Q: What chemical problem does this site pose for a binder?

A: The target, an SMI1/KNR4 family protein from Pseudomonadota, presents acidic loops beside aromatic and aliphatic side chains and a helix carrying both charges. A binder, here a nanobody, has to cover the greasy parts while finding partners for the polar groups it shields from water.

Q: These are the two chains, each numbered sequentially, without an antibody numbering scheme.

Target: MEGGRDGQFWCKGARNAAQTPRFHHRKPGMTKPYLYDASILPKDFTLPKSYVELALSQNQPDLSPWELLFLDVPRSSSYYGAMLQRYPDKPLVPFAIANDESGLFNDGYVVLACFDGNDKSGNPTIYYHDYGSDQHVHWSDRYCIPNFDEWLRVEGEESARYKASRAEDDSI

Starting nanobody: QVQLVESGGGLVQAEGSLRLSCLVSGDTLNPFFQGWYRQAPGKQREFVARINRFGMLNYADSVRGRFTISKDNSKKTLYLQMGSLQPEDTAVYYCRLYSGTDYWGQGTQVTVSS

Predicted complex (target, then binder):
Amino acid sequence: MEGGRDGQFWCKGARNAAQTPRFHHRKPGMTKPYLYDASILPKDFTLPKSYVELALSQNQPDLSPWELLFLDVPRSSSYYGAMLQRYPDKPLVPFAIANDESGLFNDGYVVLACFDGNDKSGNPTIYYHDYGSDQHVHWSDRYCIPNFDEWLRVEGEESARYKASRAEDDSI
Amino acid sequence: QVQLVESGGGLVQAEGSLRLSCLVSGDTLNPFFQGWYRQAPGKQREFVARINRFGMLNYADSVRGRFTISKDNSKKTLYLQMGSLQPEDTAVYYCRLYSGTDYWGQGTQVTVSS
């Protein structure tokens, strides 16, 4: 059994964040970001300030294979509804999706990164929903990341590793 | 250099149990996923069980409830505990690890007799 719970053992930040995500300018003509209507978010839940600032920024990170959902209104709404139905006692608020058709990231299964809608701190813990996984793991045993800034750091490092392996694979 | 070496296969009677091990040598910092696949004679290789870097488990429907995937990071070993084995579980079982590079073991034969 991996990752026994000792407080927030699984919520540690990135080990050796040697690489920050590359930033690129938002393409002209992109739809306005969607940050959910406050009326549909969990009661007293606040999106993290850094997430809101990123959604409004002209500079967007390349977190491939992650896509930030504030650029995709239909998927934001659809996945949020799915998470409310799946986890009625712990609403998850999705903010990123990885759907890697190459199969190299998560064996082809879709993964959501979600804010814990029960975390009212304004800097919520992040959980993952893997569409390929069983639902039976207790929340205290689930891998998590302590906040959005740490998620960017950790998943930026993982994205760099993914992109490097994609580039090497394509060159053959 | 990463290498995967499976062990624990063999001949077992129906309803029996086996535990497969996959020893990982080399540096595999936080693999994206690790799993077990199998290939029966004359059939395509099929998914059996997976654990990803988030600790989430997934099983093929044909083995759910009978097989358990786990890992021991201190021993760098991935396990597949197989219970209630049936003849249709007969196959070569392969360990897989993807860490940015795709690694496969050599396979271990599991044969379930009636």
């Amino acid at each position: 059994m991996e990752g026994g719970r000792d407080g927030q053992f699984w919520c540690k930040g990135a080990r050796n964040a040697a690489q920050t995500p590359r930033f690129h300018h938002r393409k002209p003509g992109m739809t306005k970001p969607y940050l959910y209507d406050a009326s549909i978010l969990p009661k007293d839940f606040t999106l993290p300030k850094s997430y809101v600032e990123l959604a409004l920024s002209q500079n967007q990170p390349d977190l491939s294979p992650w896509e930030l959902l504030f650029l995709d209104v239909p998927r934001s709404s659809s996945y949020y509804g799915a998470m409310l139905q799946r986890y009625p006692d712990k609403p998850l608020v999705p903010f990123a999706i990885a759907n890697d058709e190459s199969g190299l990231f998560n064996d082809g299964y879709v993964v959501l990164a979600c804010f814990d809608g029960n975390d009212k701190s304004g800097n919520p813990t992040i959980y993952y929903h893997d569409y390929g996984s069983d639902q039976h793991v207790h929340w205290s045993d689930r891998y998590c990341i302590p906040n959005f800034d740490e998620w960017l750091r950790v998943e930026g490092e993982e994205s760099a590793r993914y992109k490097a392996s994609r580039a090497e694979d394509d060159s053959i | 250099q990463v290498q995967l070496v499976e062990s624990g296969g063999g001949l077992v009677q129906a309803e029996g149990s086996l535990r497969l091990s996959c020893l990982v040598s080399g540096d595999t910092l936080n693999p994206f996923f690790q799993g077990w696949y199998r290939q029966a004679p004359g059939k395509q290789r099929e998914f059996v069980a997976r654990i990803n870097r988030f600790g989430m488990l997934n099983y093929a429907d044909s083995v759910r409830g009978r097989f358990t995937i786990s890992k021991d990071n201190s021993k760098k070993t991935l396990y597949l505990q197989m219970g209630s084995l049936q003849p249709e579980d007969t196959a070569v079982y392969y360990c897989r690890l993807y860490s940015g590079t795709d690694y496969w073991g050599q396979g271990t034969q599991v044969t379930v007799s009636s």

How do they meet?

A: Every structure and every change in binding discussed here is computed, not measured. The binder's CDR1 lies against target F105, N106, D107, R161 and Y162. CDR2 spans the loop around target D130, strand residues V111 and Y128, and the helix bearing E155. CDR3 reaches target D107, L104, R161 and S165. Each candidate is compared with the template, meaning the best design so far.

Q: Does R50N make a better or a worse binder?

A: A far worse one, by prediction. In CDR2, R50 forms a salt bridge with target D130, hydrogen-bonds to N106 and rests against D107 and Y109. With asparagine, no reliable pose emerges. A short, neutral side chain probably cannot serve this acidic patch. The template stays.

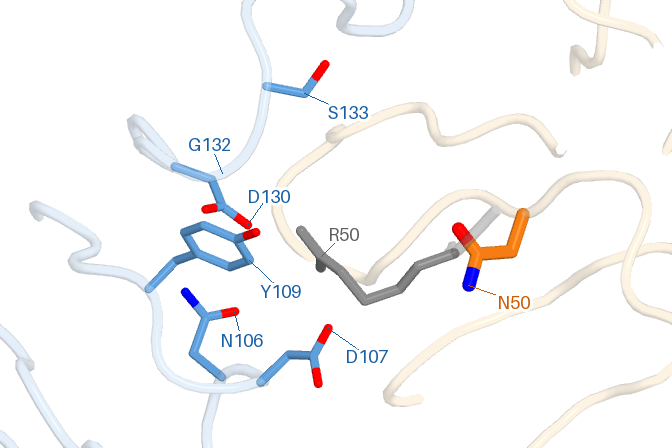
R50N beside target N106, D107, Y109 and D130, with the old side chain gray, the new one orange and target residues blue. Throughout, dashed lines are the polar contacts of just the one model drawn; the text follows the consensus of the predictions, so the two can differ.

Q: Characterise the effect of Y98R+S99D.

A: Favourable: predicted binding improves. In CDR3, Y98 lies against target L104 and hydrogen-bonds to S165, while R98 keeps the L104 contact and pairs with target D169. Position 99 gives up its backbone bond to target R161 and only grazes the helix, and binder G100 loses its bond to S165. Binder F32, L57 and R64 gain contacts with target L104, Q135 and D134, respectively. The new charge pair may help, but the swaps come together, so neither can take the credit. Both enter the template.

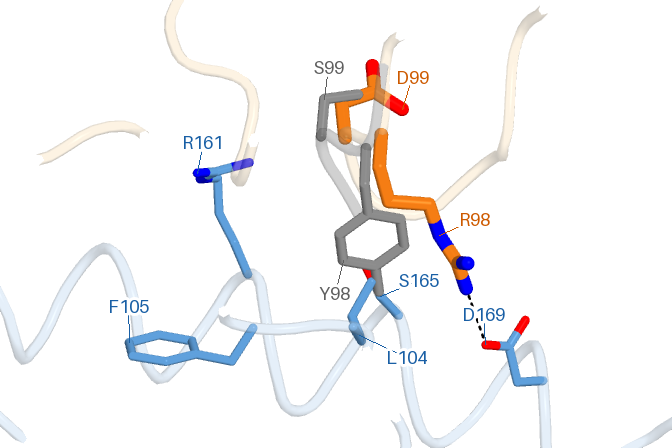
Y98R+S99D with target L104, R161, S165 and D169.

Q: Gain, loss or no change from G100D?

A: A large predicted loss. G100 in CDR3 only skims target L104, S165 and D169. Aspartate forms a salt bridge with target R15, but the pose shifts: binder N30 loses its backbone bond to target R161, and binder F32 leaves target L104 and F105. The added charge may favour a placement that sacrifices these contacts. Glycine stays.

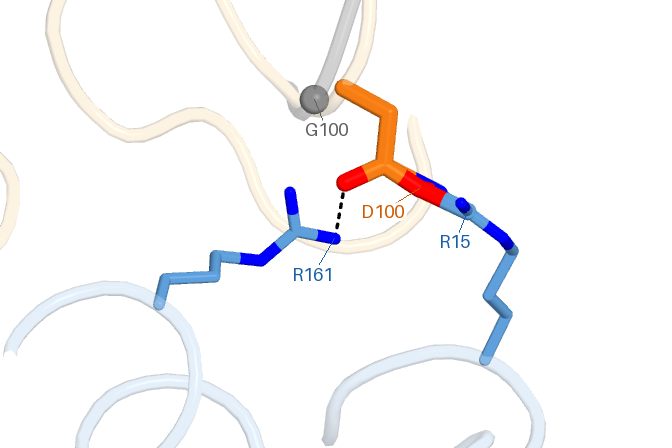
G100D with target R15 and R161, the old binder laid onto the new pose.

Q: Does N30H give the target a stronger partner than the template?

A: No, an equivalent one is predicted. In CDR1, histidine exchanges asparagine's hydrogen bond to target E158 for bonding and packing with target R15, while binder L57 loses touch with target Q135. Both side chains leave the backbone bond to target R161 intact, which may explain the tolerance. N30 is kept.

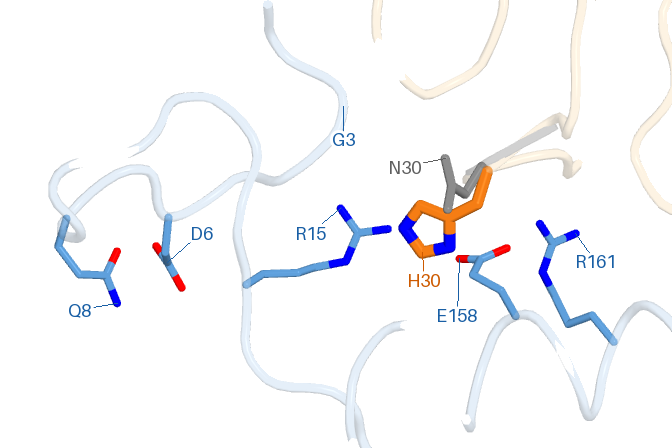
N30H with target R15, E158 and R161.

Q: Is the binder better or worse with F54Y?

A: Much worse, in the prediction. F54 in CDR2 nestles against target V111, Y128 and Y143. Tyrosine keeps these neighbours and adds target N106, but the binder moves, and its N30 and F32 both lose target R161. The added hydroxyl finds no hydrogen bond and may be hard to accommodate in this largely hydrophobic spot. The template is unchanged.

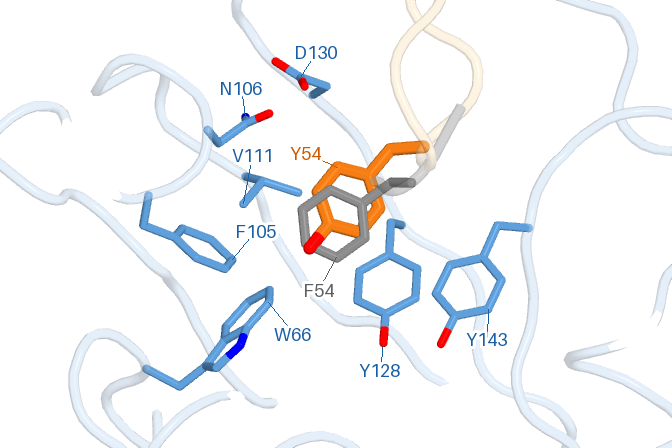
F54Y among target N106, V111, Y128 and Y143.

Q: What is the effect of R50Y?

A: Strongly unfavourable: predicted binding suffers. In this template, R50 forms its salt bridge with target D107 and lies against Y109. Tyrosine hardly reaches D107, and the binder adopts a different pose. Bulk and a hydroxyl apparently cannot replace the positive charge, so R50 stays.

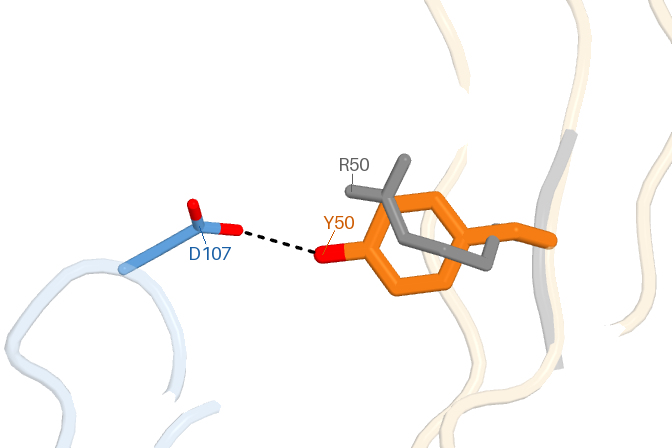
R50Y with target D107, the old binder laid onto the new pose.

Q: Gain, loss or no change from F54W?

A: A predicted gain. Tryptophan retains phenylalanine's contacts with target V111, Y128 and Y143, extends to W66 and F105, and hydrogen-bonds to E155. The indole probably fills the site more fully while offering its NH to a carboxylate. Size alone therefore seems not to be tyrosine's problem: where the polar group points may matter more. W54 joins the template.

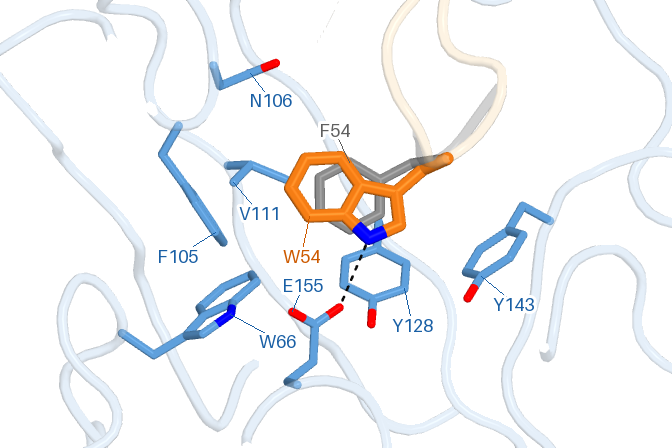
F54W among target W66, F105, V111, Y128, Y143 and E155.

Q: Does R50D+R96S give the target a stronger partner?

A: No, a far weaker one is predicted. Binder R50 and CDR3's R96 both form salt bridges with target D107, and neither replacement holds a steady contact. Binder R98 picks up D107 in a shifted pose, but N30 and F32 lose target R161. Removing both positive charges and adding a negative one plausibly clashes with the acidic loop, though the share due to R96S is unknown. Neither swap is kept.

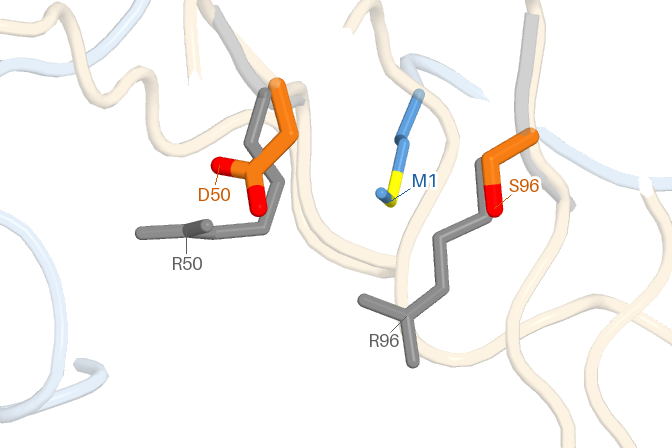
R50D+R96S with target M1, the old binder laid onto the new pose.

Q: Does G100I make a better or a worse binder?

A: Neither; it is predicted to stay comparable. Where glycine makes only glancing contact, isoleucine leans on target S165 and bonds to it through the backbone, and binder D99 gains a salt bridge with target R161. The contacts do not explain the lack of benefit. There seems to be room here, suggesting that aspartate's trouble is its charge. G100 remains.

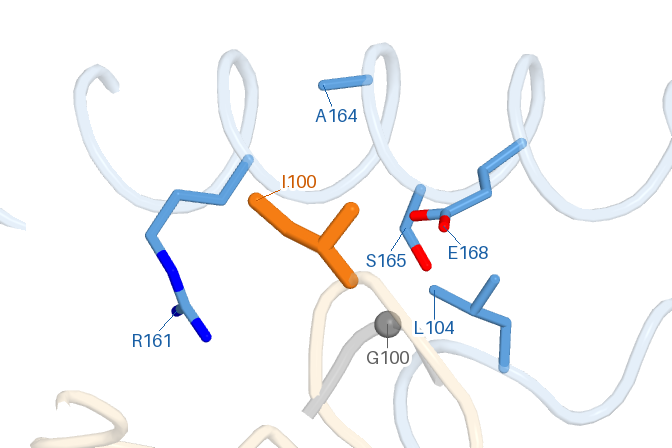
G100I beside target L104, R161 and S165.

Q: Characterise the effect of N58Q.

A: Neutral: predicted binding is essentially unaltered. N58 in CDR2 touches target G132. The longer glutamine also packs against target Y109 and hydrogen-bonds to it, and binder L57 gains a backbone bond with target D134. These additions apparently count for little, and the template keeps N58.

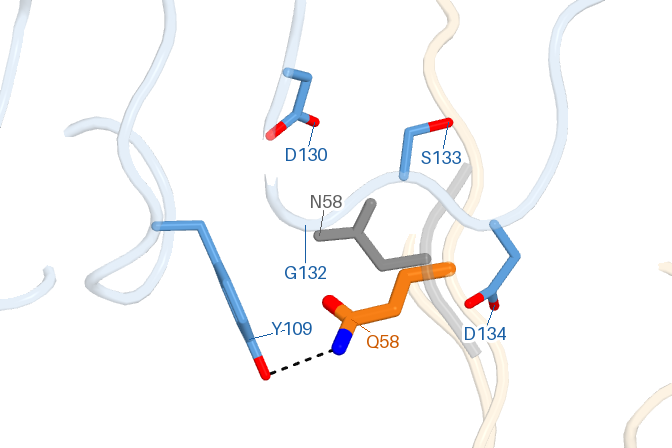
N58Q with target Y109, G132 and D134.

Q: Gain, loss or no change from R50M?

A: A large loss is predicted. Methionine is long and flexible like arginine, yet the salt bridge to target D107 and the packing on Y109 vanish with no stable replacement. The binder slides, and its N30 and F32 again lose target R161. With the other swaps at this position, that suggests arginine's charged tip helps set the whole pose. R50 stays.

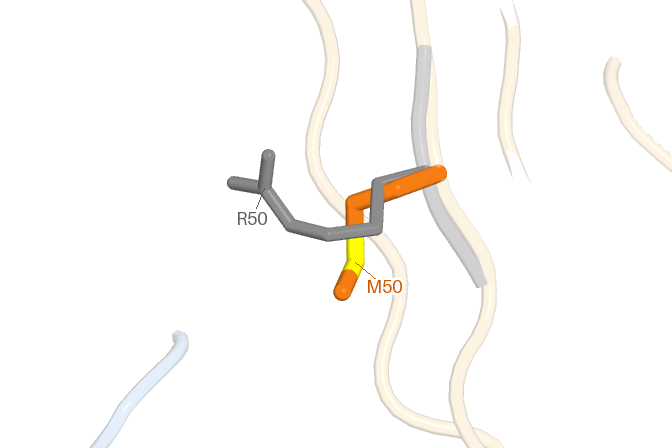
R50M with the old binder laid onto the new pose and no target residue close enough to draw.

Q: Does N58R give the target a stronger partner than the template?

A: Yes, a stronger one is predicted. Arginine keeps asparagine's contact with target G132, lies along Y109 and forms a salt bridge with D107. Binder L57 gains the backbone bond with target D134, while binder R50 cedes Y109 and R96 loses its bridge to D107. Glutamine also reaches Y109 and brings the L57 bond without benefit, so the charge is the likely difference. R58 enters the template.

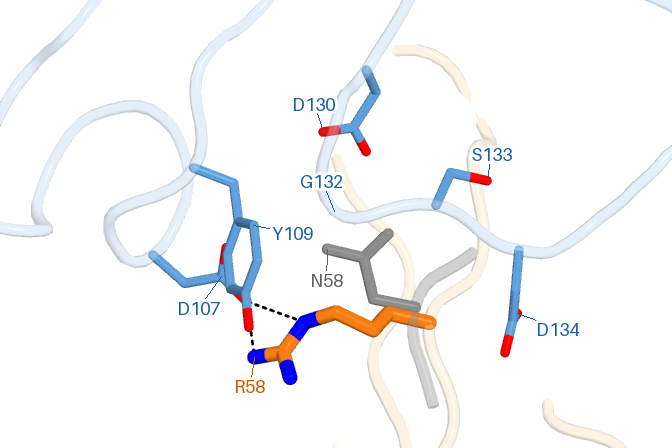
N58R with target D107, Y109, G132 and D134.

Q: Better or worse with F32I?

A: Worse, by prediction. In CDR1, F32 sits among target L104, F105, R161 and Y162, whereas isoleucine reaches only R161. Binder W54 also loses its bond to target E155, and new bonds from binder N30 to target E158 and binder Y59 to target D134 do not compensate. A flat ring probably spans this surface better than a short, branched chain. F32 is retained.

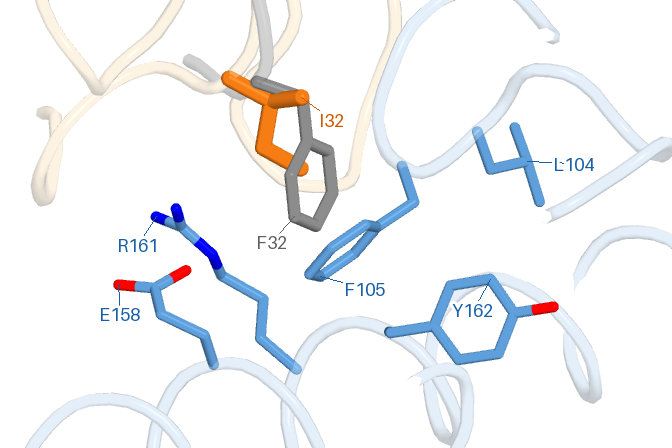
F32I among target L104, F105, R161 and Y162.

Q: What is the effect of Y59F?

A: Neutral: binding is predicted to stay about the same. Either ring at this CDR2 position merely brushes target D134, so the hydroxyl seems to contribute little. The template keeps Y59.

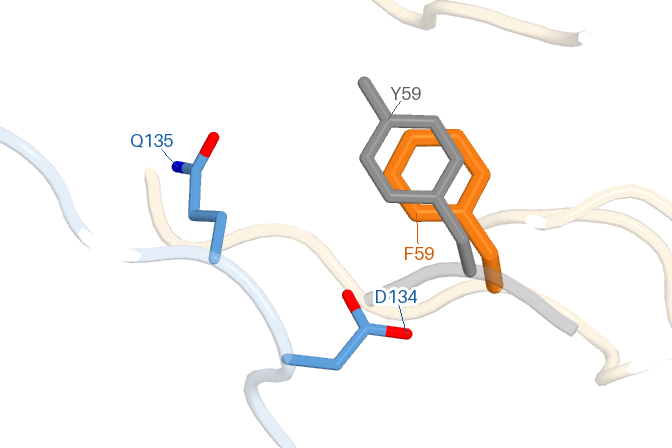
Y59F near target D134 and Q135.

Q: Gain, loss or no change from F33P+W54F?

A: A large predicted loss. F33 in CDR1 rests on target D107, while proline makes no lasting contact and may distort the loop. At position 54, phenylalanine holds only target V111 and Y128, giving up W66, F105, N106, Y143 and the E155 bond. The pose shifts, pulling binder F32 off target L104 and F105. W54F undoes an earlier gain, but the cost of F33P alone is unknown. Neither is kept.

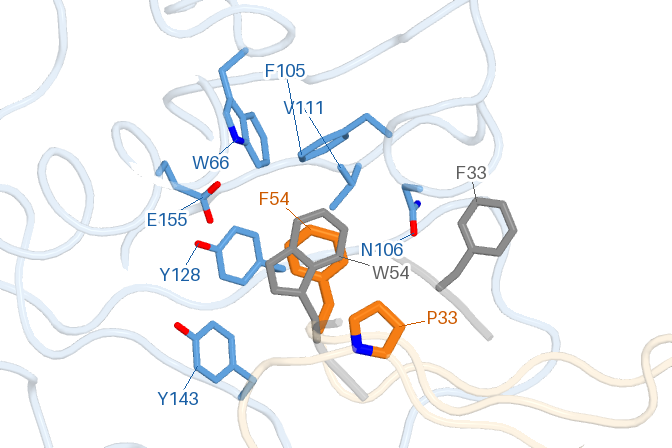
F33P+W54F with target W66, F105, V111, Y128, Y143 and E155.

Q: Which design comes out best overall?

A: The one carrying F54W+N58R+Y98R+S99D, which is predicted to bind far better than the start, with a confidently modelled interface.

Final nanobody: QVQLVESGGGLVQAEGSLRLSCLVSGDTLNPFFQGWYRQAPGKQREFVARINRWGMLRYADSVRGRFTISKDNSKKTLYLQMGSLQPEDTAVYYCRLRDGTDYWGQGTQVTVSS

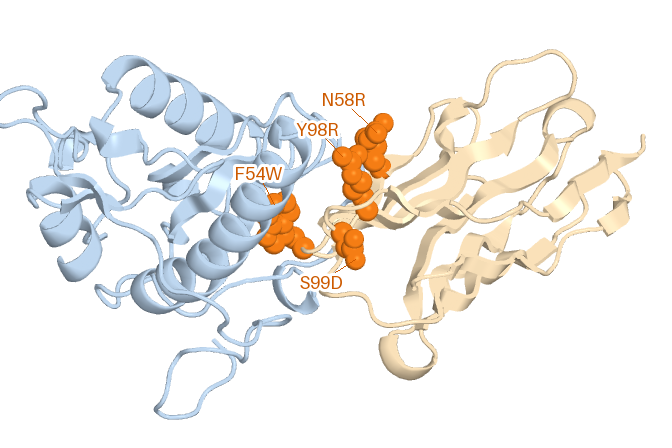
The final complex, with the target pale blue, the binder pale orange and the side chains that differ from the start as orange spheres.

Q: What does this target want from a binder?

A: The predictions favour positive charge facing the acidic loops: binder R50 pairing with target D107 and D130, and R58 with D107. They favour large aromatic rings on the hydrophobic surfaces: binder W54 against target W66, F105, V111, Y128 and Y143, with its bond to E155, and binder F32 against target L104, F105, R161 and Y162. In CDR3, R98 and D99 are favoured as a pair.

Binder N52, bonded to target N106 and D130, and binder R53, paired with target E155 and E158, also support the modelled interface, though neither is varied. Positions 30, 59 and 100 tolerate histidine, phenylalanine and isoleucine, respectively, without predicted benefit.

The predictions argue against replacing R50, and against tyrosine at 54, isoleucine at 32, aspartate at 100 and the pair F33P+W54F. Above all, they disfavour swaps that shift the pose and pull CDR1 away from target L104, F105 or R161, even when new contacts form elsewhere.